Student: What is the target, and where is its site?

Tutor: It is a DUF3077 domain-containing protein from Pseudomonas. The site runs along its helices and mixes nonpolar side chains with polar and charged ones.

Student: The target sequence is: MDGDDMVGEAEAVTARELVIILGQYHSAIARLGSGIISLAGVLRRSEDADVKQAADEAWAKLNEFIDCMEGVADGLNALTQKKEAGNGE

The starting design, a 71-residue minibinder, is: MSEEERRARRELYRAVRDLREQSAEDVKEIRRAVAGFPDDPDVQRIAERGIRRMLSFLQAAVPLILALADQ

Predicted complex (target, then binder):
Amino acid sequence: MDGDDMVGEAEAVTARELVIILGQYHSAIARLGSGIISLAGVLRRSEDADVKQAADEAWAKLNEFIDCMEGVADGLNALTQKKEAGNGE
Amino acid sequence: MSEEERRARRELYRAVRDLREQSAEDVKEIRRAVAGFPDDPDVQRIAERGIRRMLSFLQAAVPLILALADQ
């Protein structure tokens, strides 16, 4: 009984660990994004041209990051569709 | 399926639900930051794209994790 339960529990624990890590990563991204929005938004109103340029560069990097997130989501969707096709369609 | 396997599955699904609820709070945090800059179209555009991508990531990732757990 105990050995059989531990095998099933071990696999469920792995998936649970992924959910927890995903949540920590997702929350870190949201908090970093919120901070960049707040900081760069203020700095873009600056009368100092160097400060405004730095804020614009931060926006550009944020856009690149968002594009990467889209690519990751697209890749995950493709894996889901590939697995569904392989499973019996 | 054993009682312990059913408990593990319930705890996993509870963790997934909690992740989705936390994601809703994270989106509100981003929207709260955006509210400080209502007249800046770059802020609006970047934030909307970011929110959409965060939600799309979870929509793709969570079902894969759940499917792996059901193997």

How should I read the mutants?

Tutor: Every structure and effect on binding here is computed, with nothing measured. Each mutant alters the binder and is compared with the working design, the best so far. Initially that is the starting design, which cannot be placed reliably on the target.

Student: Weaker or stronger: the binder with p.Asp42Glu/p.Phe57Val?

Tutor: Weaker, in the prediction. Both mutations lie in helix 2, lengthening an acid and replacing an aromatic ring with a small branched group. Neither design has a dependable pose, and the two effects cannot be separated here.

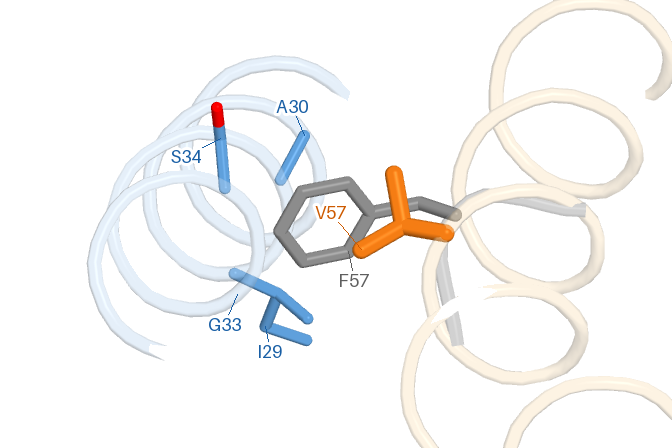
Binder mutation p.Phe57Val, with the old binder overlaid on the new pose, shows the old side chain in gray, the new in orange, and target Ile29, Ala30, Gly33 and Ser34 in blue. Only one of the repeated predictions is pictured each time, with dashes for its possible hydrogen bonds; only those that persist from model to model count as bonds in the text.

Student: Would you expect p.Asp40Tyr to loosen this binder's hold on the target?

Tutor: Yes, the predicted hold loosens. A loop trades a negative charge for a bulky ring, but the placement stays too uncertain to identify a lost contact.

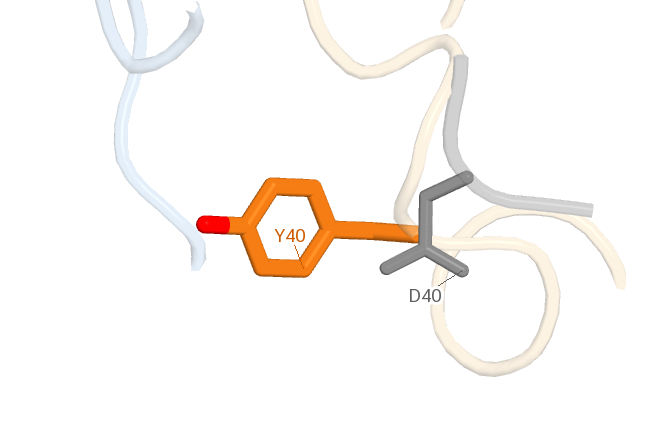
Mutation p.Asp40Tyr is shown with the binders overlaid and no target residue close enough to draw.

Student: Is binding diminished in the p.Phe37Gly mutant?

Tutor: Yes, modelled binding is diminished. Glycine removes this loop residue's side chain and may make the backbone more flexible, though there is no reliable interface to check that against.

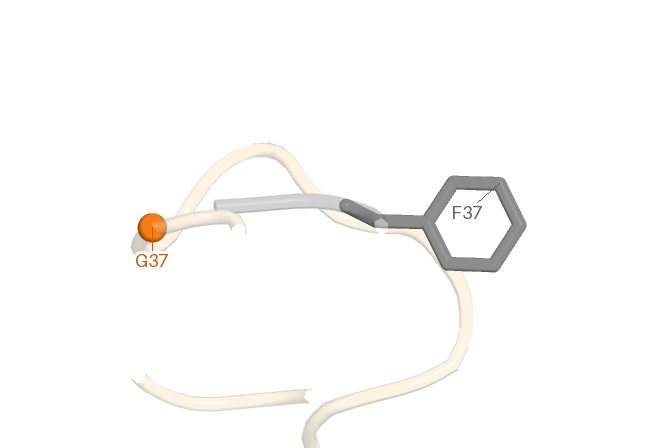
The overlaid binders show p.Phe37Gly, with no target residue in drawing range.

Student: Is p.Asp26Leu predicted to improve on the working design?

Tutor: No, it is a step backward. Leucine suits helix 1, but its side chain cannot form aspartate's hydrogen bonds or salt bridges. With the pose unresolved, that is only a possible cause.

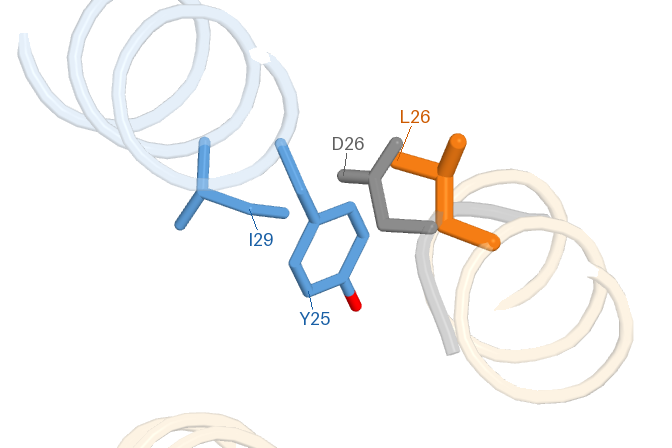
An overlay shows p.Asp26Leu beside target Tyr25 and Ile29.

Student: Is p.Met54Val an upgrade for binding?

Tutor: No, it's a predicted downgrade. A long, flexible side chain in helix 2 becomes short and branched. Reach may matter, but neither design offers trustworthy contacts.

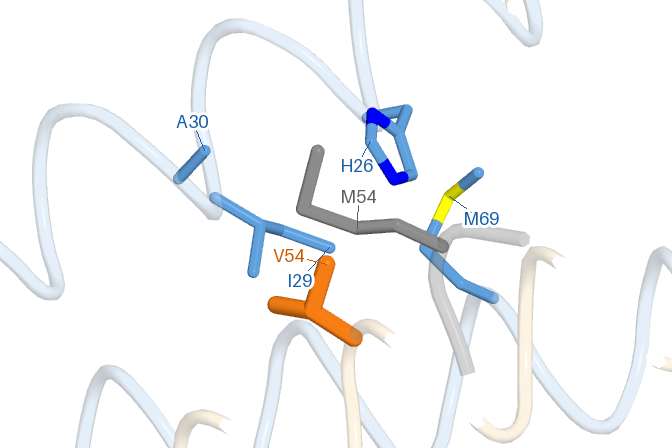
Mutation p.Met54Val appears with target His26, Ile29, Ala30 and Met69.

Student: I only have budget for mutants that improve binding. Does p.Phe37Asn/p.Met54Asn qualify?

Tutor: It doesn't; computed binding goes down. The loop and helix 2 each exchange a large hydrophobic group for a small amide. Losing nonpolar surface could hurt, although the placement remains doubtful.

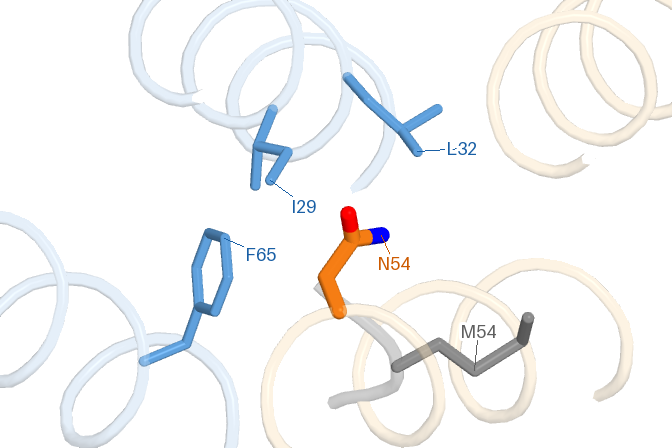
An overlay shows p.Met54Asn near target Ile29, Leu32 and Phe65.

Student: Weaker or stronger with p.Leu19Phe/p.Ala60Lys?

Tutor: Neither; the prediction is about the same. Where no contacts were dependable before, Phe19 in binder helix 1 now rests against target Tyr25, Ala28, Ile29, Leu32 and Phe65, a nonpolar patch suited to a ring. Lys60 in binder helix 2 finds no consistent partner. Plausible packing does not guarantee a gain, and neither mutation is kept.

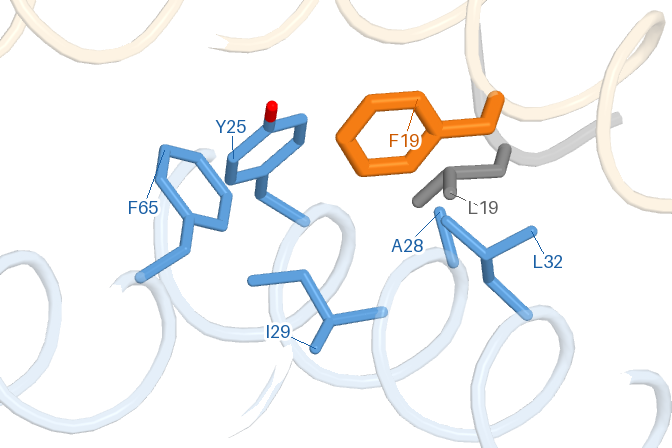
An overlay shows p.Leu19Phe among target Tyr25, Ala28, Ile29, Leu32 and Phe65.

Student: Would you expect p.Phe37Asn alone to loosen the hold?

Tutor: Yes, it loosens in the model. The pose is still unsettled, but this shows that the polar loop substitution is unfavorable even with binder Met54 intact.

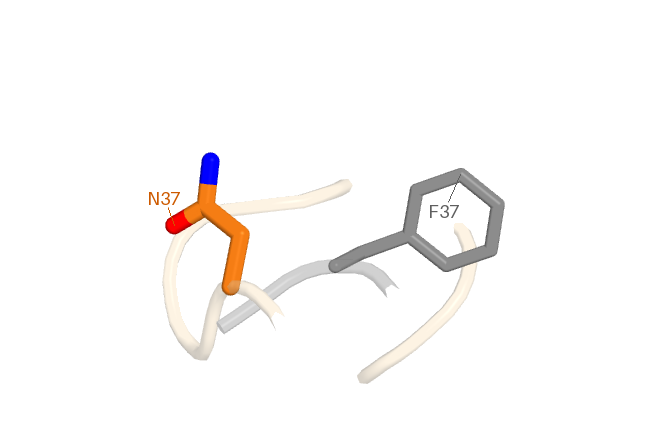
The superimposed binders show p.Phe37Asn, with no target residue near enough to include.

Student: Is binding diminished with p.Ala8Leu?

Tutor: Yes, it is predicted to be diminished. Leucine adds hydrophobic bulk early in helix 1, and no reliable contacts explain the loss.

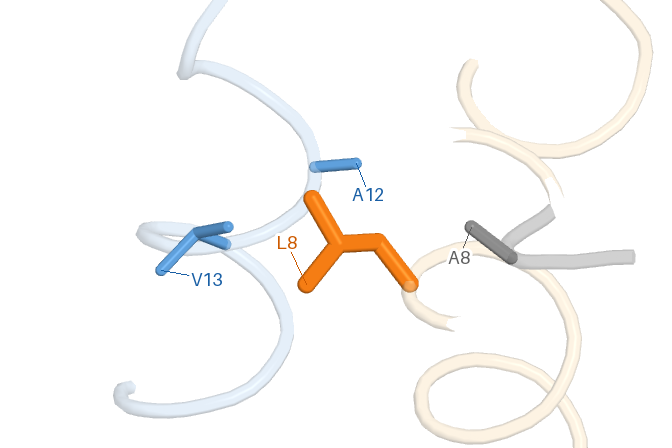
Mutation p.Ala8Leu appears beside target Ala12 and Val13.

Student: Is p.Asp40Glu predicted to be an improvement?

Tutor: No, a step backward. The loop keeps its charge and gains one methylene. Since tyrosine also fares worse, aspartate's compact shape may matter, an inference the uncertain poses cannot confirm.

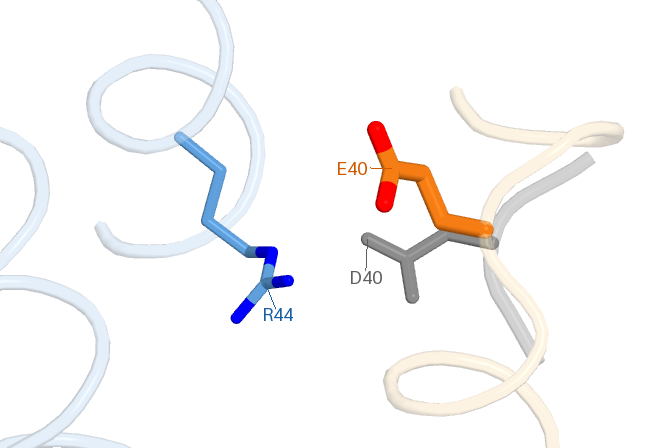
Mutation p.Asp40Glu is shown with target Arg44.

Student: Is p.Phe37Met an upgrade over the working design?

Tutor: No, it's a computed downgrade, again without a settled pose. Methionine keeps this loop position nonpolar, so hydrophobicity alone seems insufficient.

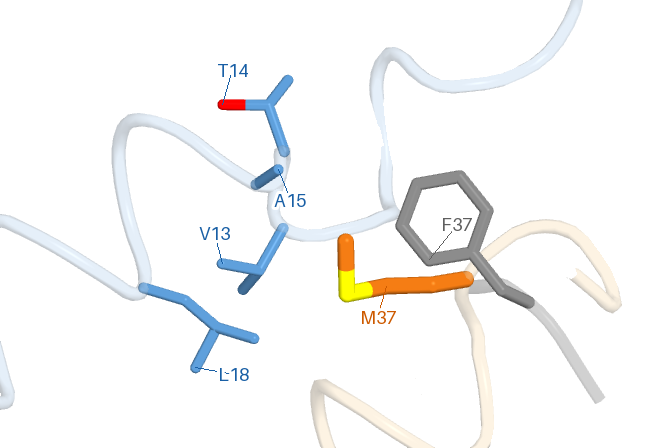
An overlay shows p.Phe37Met near target Val13, Thr14, Ala15 and Leu18.

Student: Does p.Phe37Ile qualify for my budget?

Tutor: It doesn't; expected binding goes down, and placement remains unclear. Glycine, asparagine, methionine and isoleucine all trail phenylalanine, suggesting that this position benefits from a broad, flat ring.

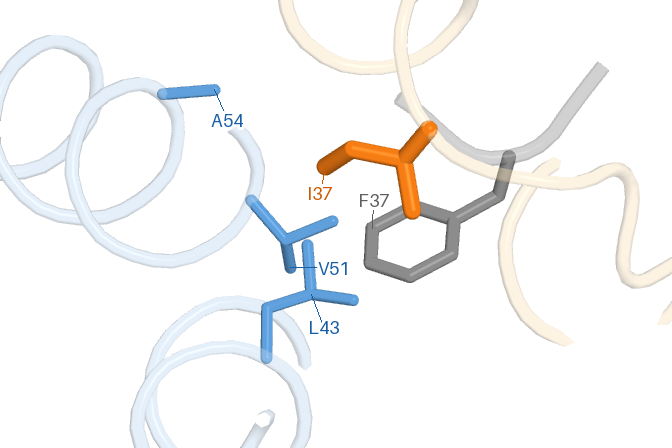
An overlay shows p.Phe37Ile with target Leu43, Val51 and Ala54.

Student: Weaker or stronger: the binder with p.Glu5Phe/p.Ile46Leu?

Tutor: Weaker, by prediction. Helix 1 swaps an acid for an aromatic ring, while a side chain in helix 2 changes its branching. No dependable contacts tell us which matters. The starting sequence remains the working design.

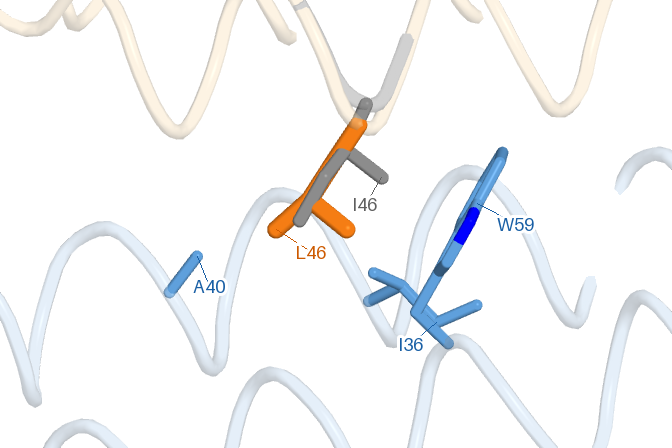
An overlay shows p.Ile46Leu near target Ile36, Ala40 and Trp59.

Student: Would you expect p.Val16Ile/p.Pro63Asn to loosen the hold?

Tutor: No, the predicted hold tightens greatly, and the binder now takes a defined position. In helix 1, Ile16, one carbon larger than valine, packs against target Val19. In helix 2, Asn63 only grazes target Thr80.

Proline lacks the backbone hydrogen needed for helical hydrogen bonding, so replacing it may let helix 2 lie more regularly along the target. The added packing could also help, and neither mutation is tested alone. Both enter the working design.

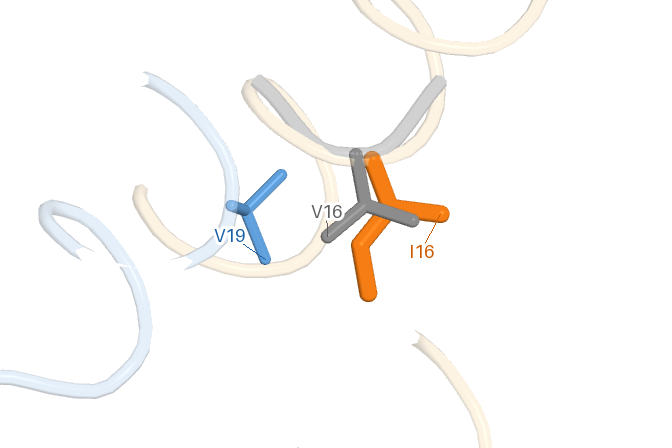
Mutation p.Val16Ile is shown beside target Val19.

Student: Is binding diminished in the p.Glu11Leu/p.Ala60Glu mutant?

Tutor: Yes, modelled binding is sharply diminished, and the pose becomes unreliable. Beforehand, Glu11 in binder helix 1 just brushes target Arg16, while Ala60 in helix 2 sits against target Ala73 and Leu76. A larger, charged group probably fits that nonpolar patch poorly, but losing the acid near the arginine may contribute. Both mutations are dropped.

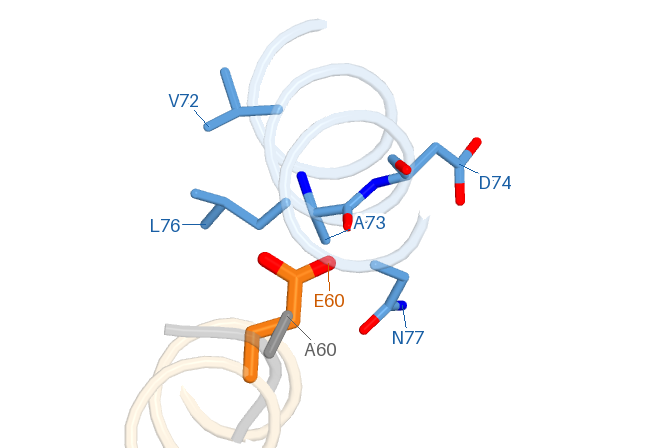
With the mutant laid onto the earlier pose, p.Ala60Glu appears beside target Val72, Ala73, Asp74, Leu76 and Asn77.

Student: Is p.Ala61Leu predicted to improve on the working design?

Tutor: No, it is a large step backward. Ala61 in binder helix 2 nestles against target Leu22, whereas the mutant has no credible placement. Leucine is also nonpolar, so the likely problem is too much bulk where the helices approach closely. Alanine stays.

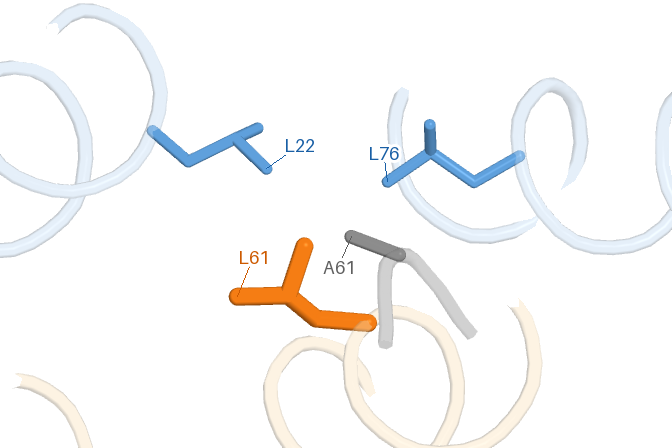
Mutation p.Ala61Leu appears with target Leu22 and Leu76.

Student: Is p.Phe57Val an upgrade over the working design?

Tutor: Yes, it's a predicted upgrade, and it is kept. In binder helix 2, Phe57 contacts target Leu22, Met69, Val72 and Leu76. Valine retains Met69 and Val72, gives up both leucines and gains Ala73. Elsewhere, binder Gln22 loses its hydrogen bond to target Ser27. The contacts alone do not explain the gain; perhaps the smaller group lets the helices seat more comfortably.

The same mutation fares worse alongside p.Asp42Glu in the starting design, so either that partner or the different background may account for the contrast.

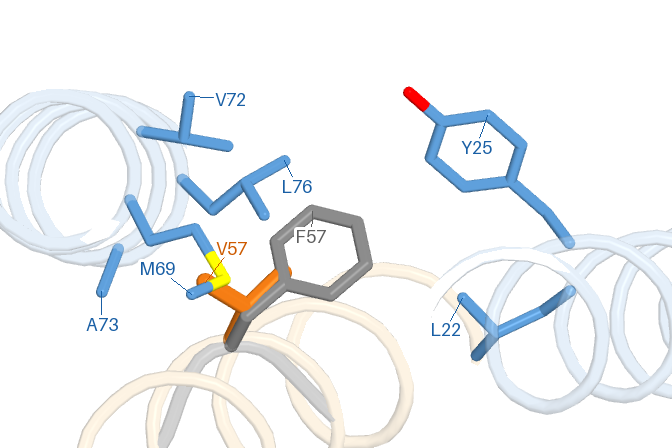
Mutation p.Phe57Val is shown among target Leu22, Tyr25, Met69, Val72, Ala73 and Leu76.

Student: Which design is best overall?

Tutor: The one carrying p.Val16Ile/p.Phe57Val/p.Pro63Asn, with a confidently modelled interface and far better predicted binding than the start. Its sequence is: MSEEERRARRELYRAIRDLREQSAEDVKEIRRAVAGFPDDPDVQRIAERGIRRMLSVLQAAVNLILALADQ

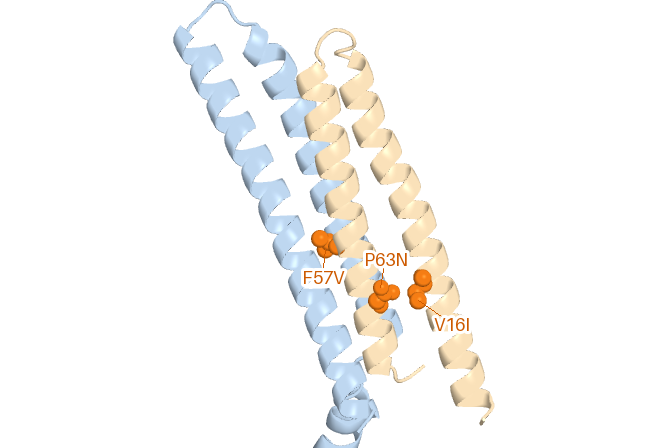
The whole complex shows the target in pale blue and the binder in pale orange, with side chains that differ from the start as orange spheres.

Student: What does this target want from a binder?

Tutor: The predictions favor two helices presenting a closely fitted nonpolar face. On binder helix 1, Ala15, Ile16 and Leu19 gather around target Val19. On helix 2, the long Met54 reaches target His26, Ile29, Ala30 and Met69, while Ile46 meets target Trp59, Leu62 and Ile66. Farther along that helix, small side chains are favored: valine at 57 and alanine at 60 and 61. In the binder's loop, aromatic Phe37 covers target Ile37, Ser38, Gly41 and Val42, which may explain why its replacements fare poorly.

Complementary charges accompany that packing. Binder Asp26 pairs with target Arg31 and hydrogen-bonds to target Ser27, and binder Asp40 and Asp42 both pair with target Arg44. Binder Arg49 and Arg53 meet target Asp67 and Glu70, respectively, though no mutant tests those pairs.

On the binder, then, the predictions favor keeping the ring at 37, the reach at 54 and the short acids at 26 and 40, while avoiding bulk at 57 and 61. Less certainly, because the evidence comes from paired mutations, they favor avoiding glutamate at 60 and proline at 63.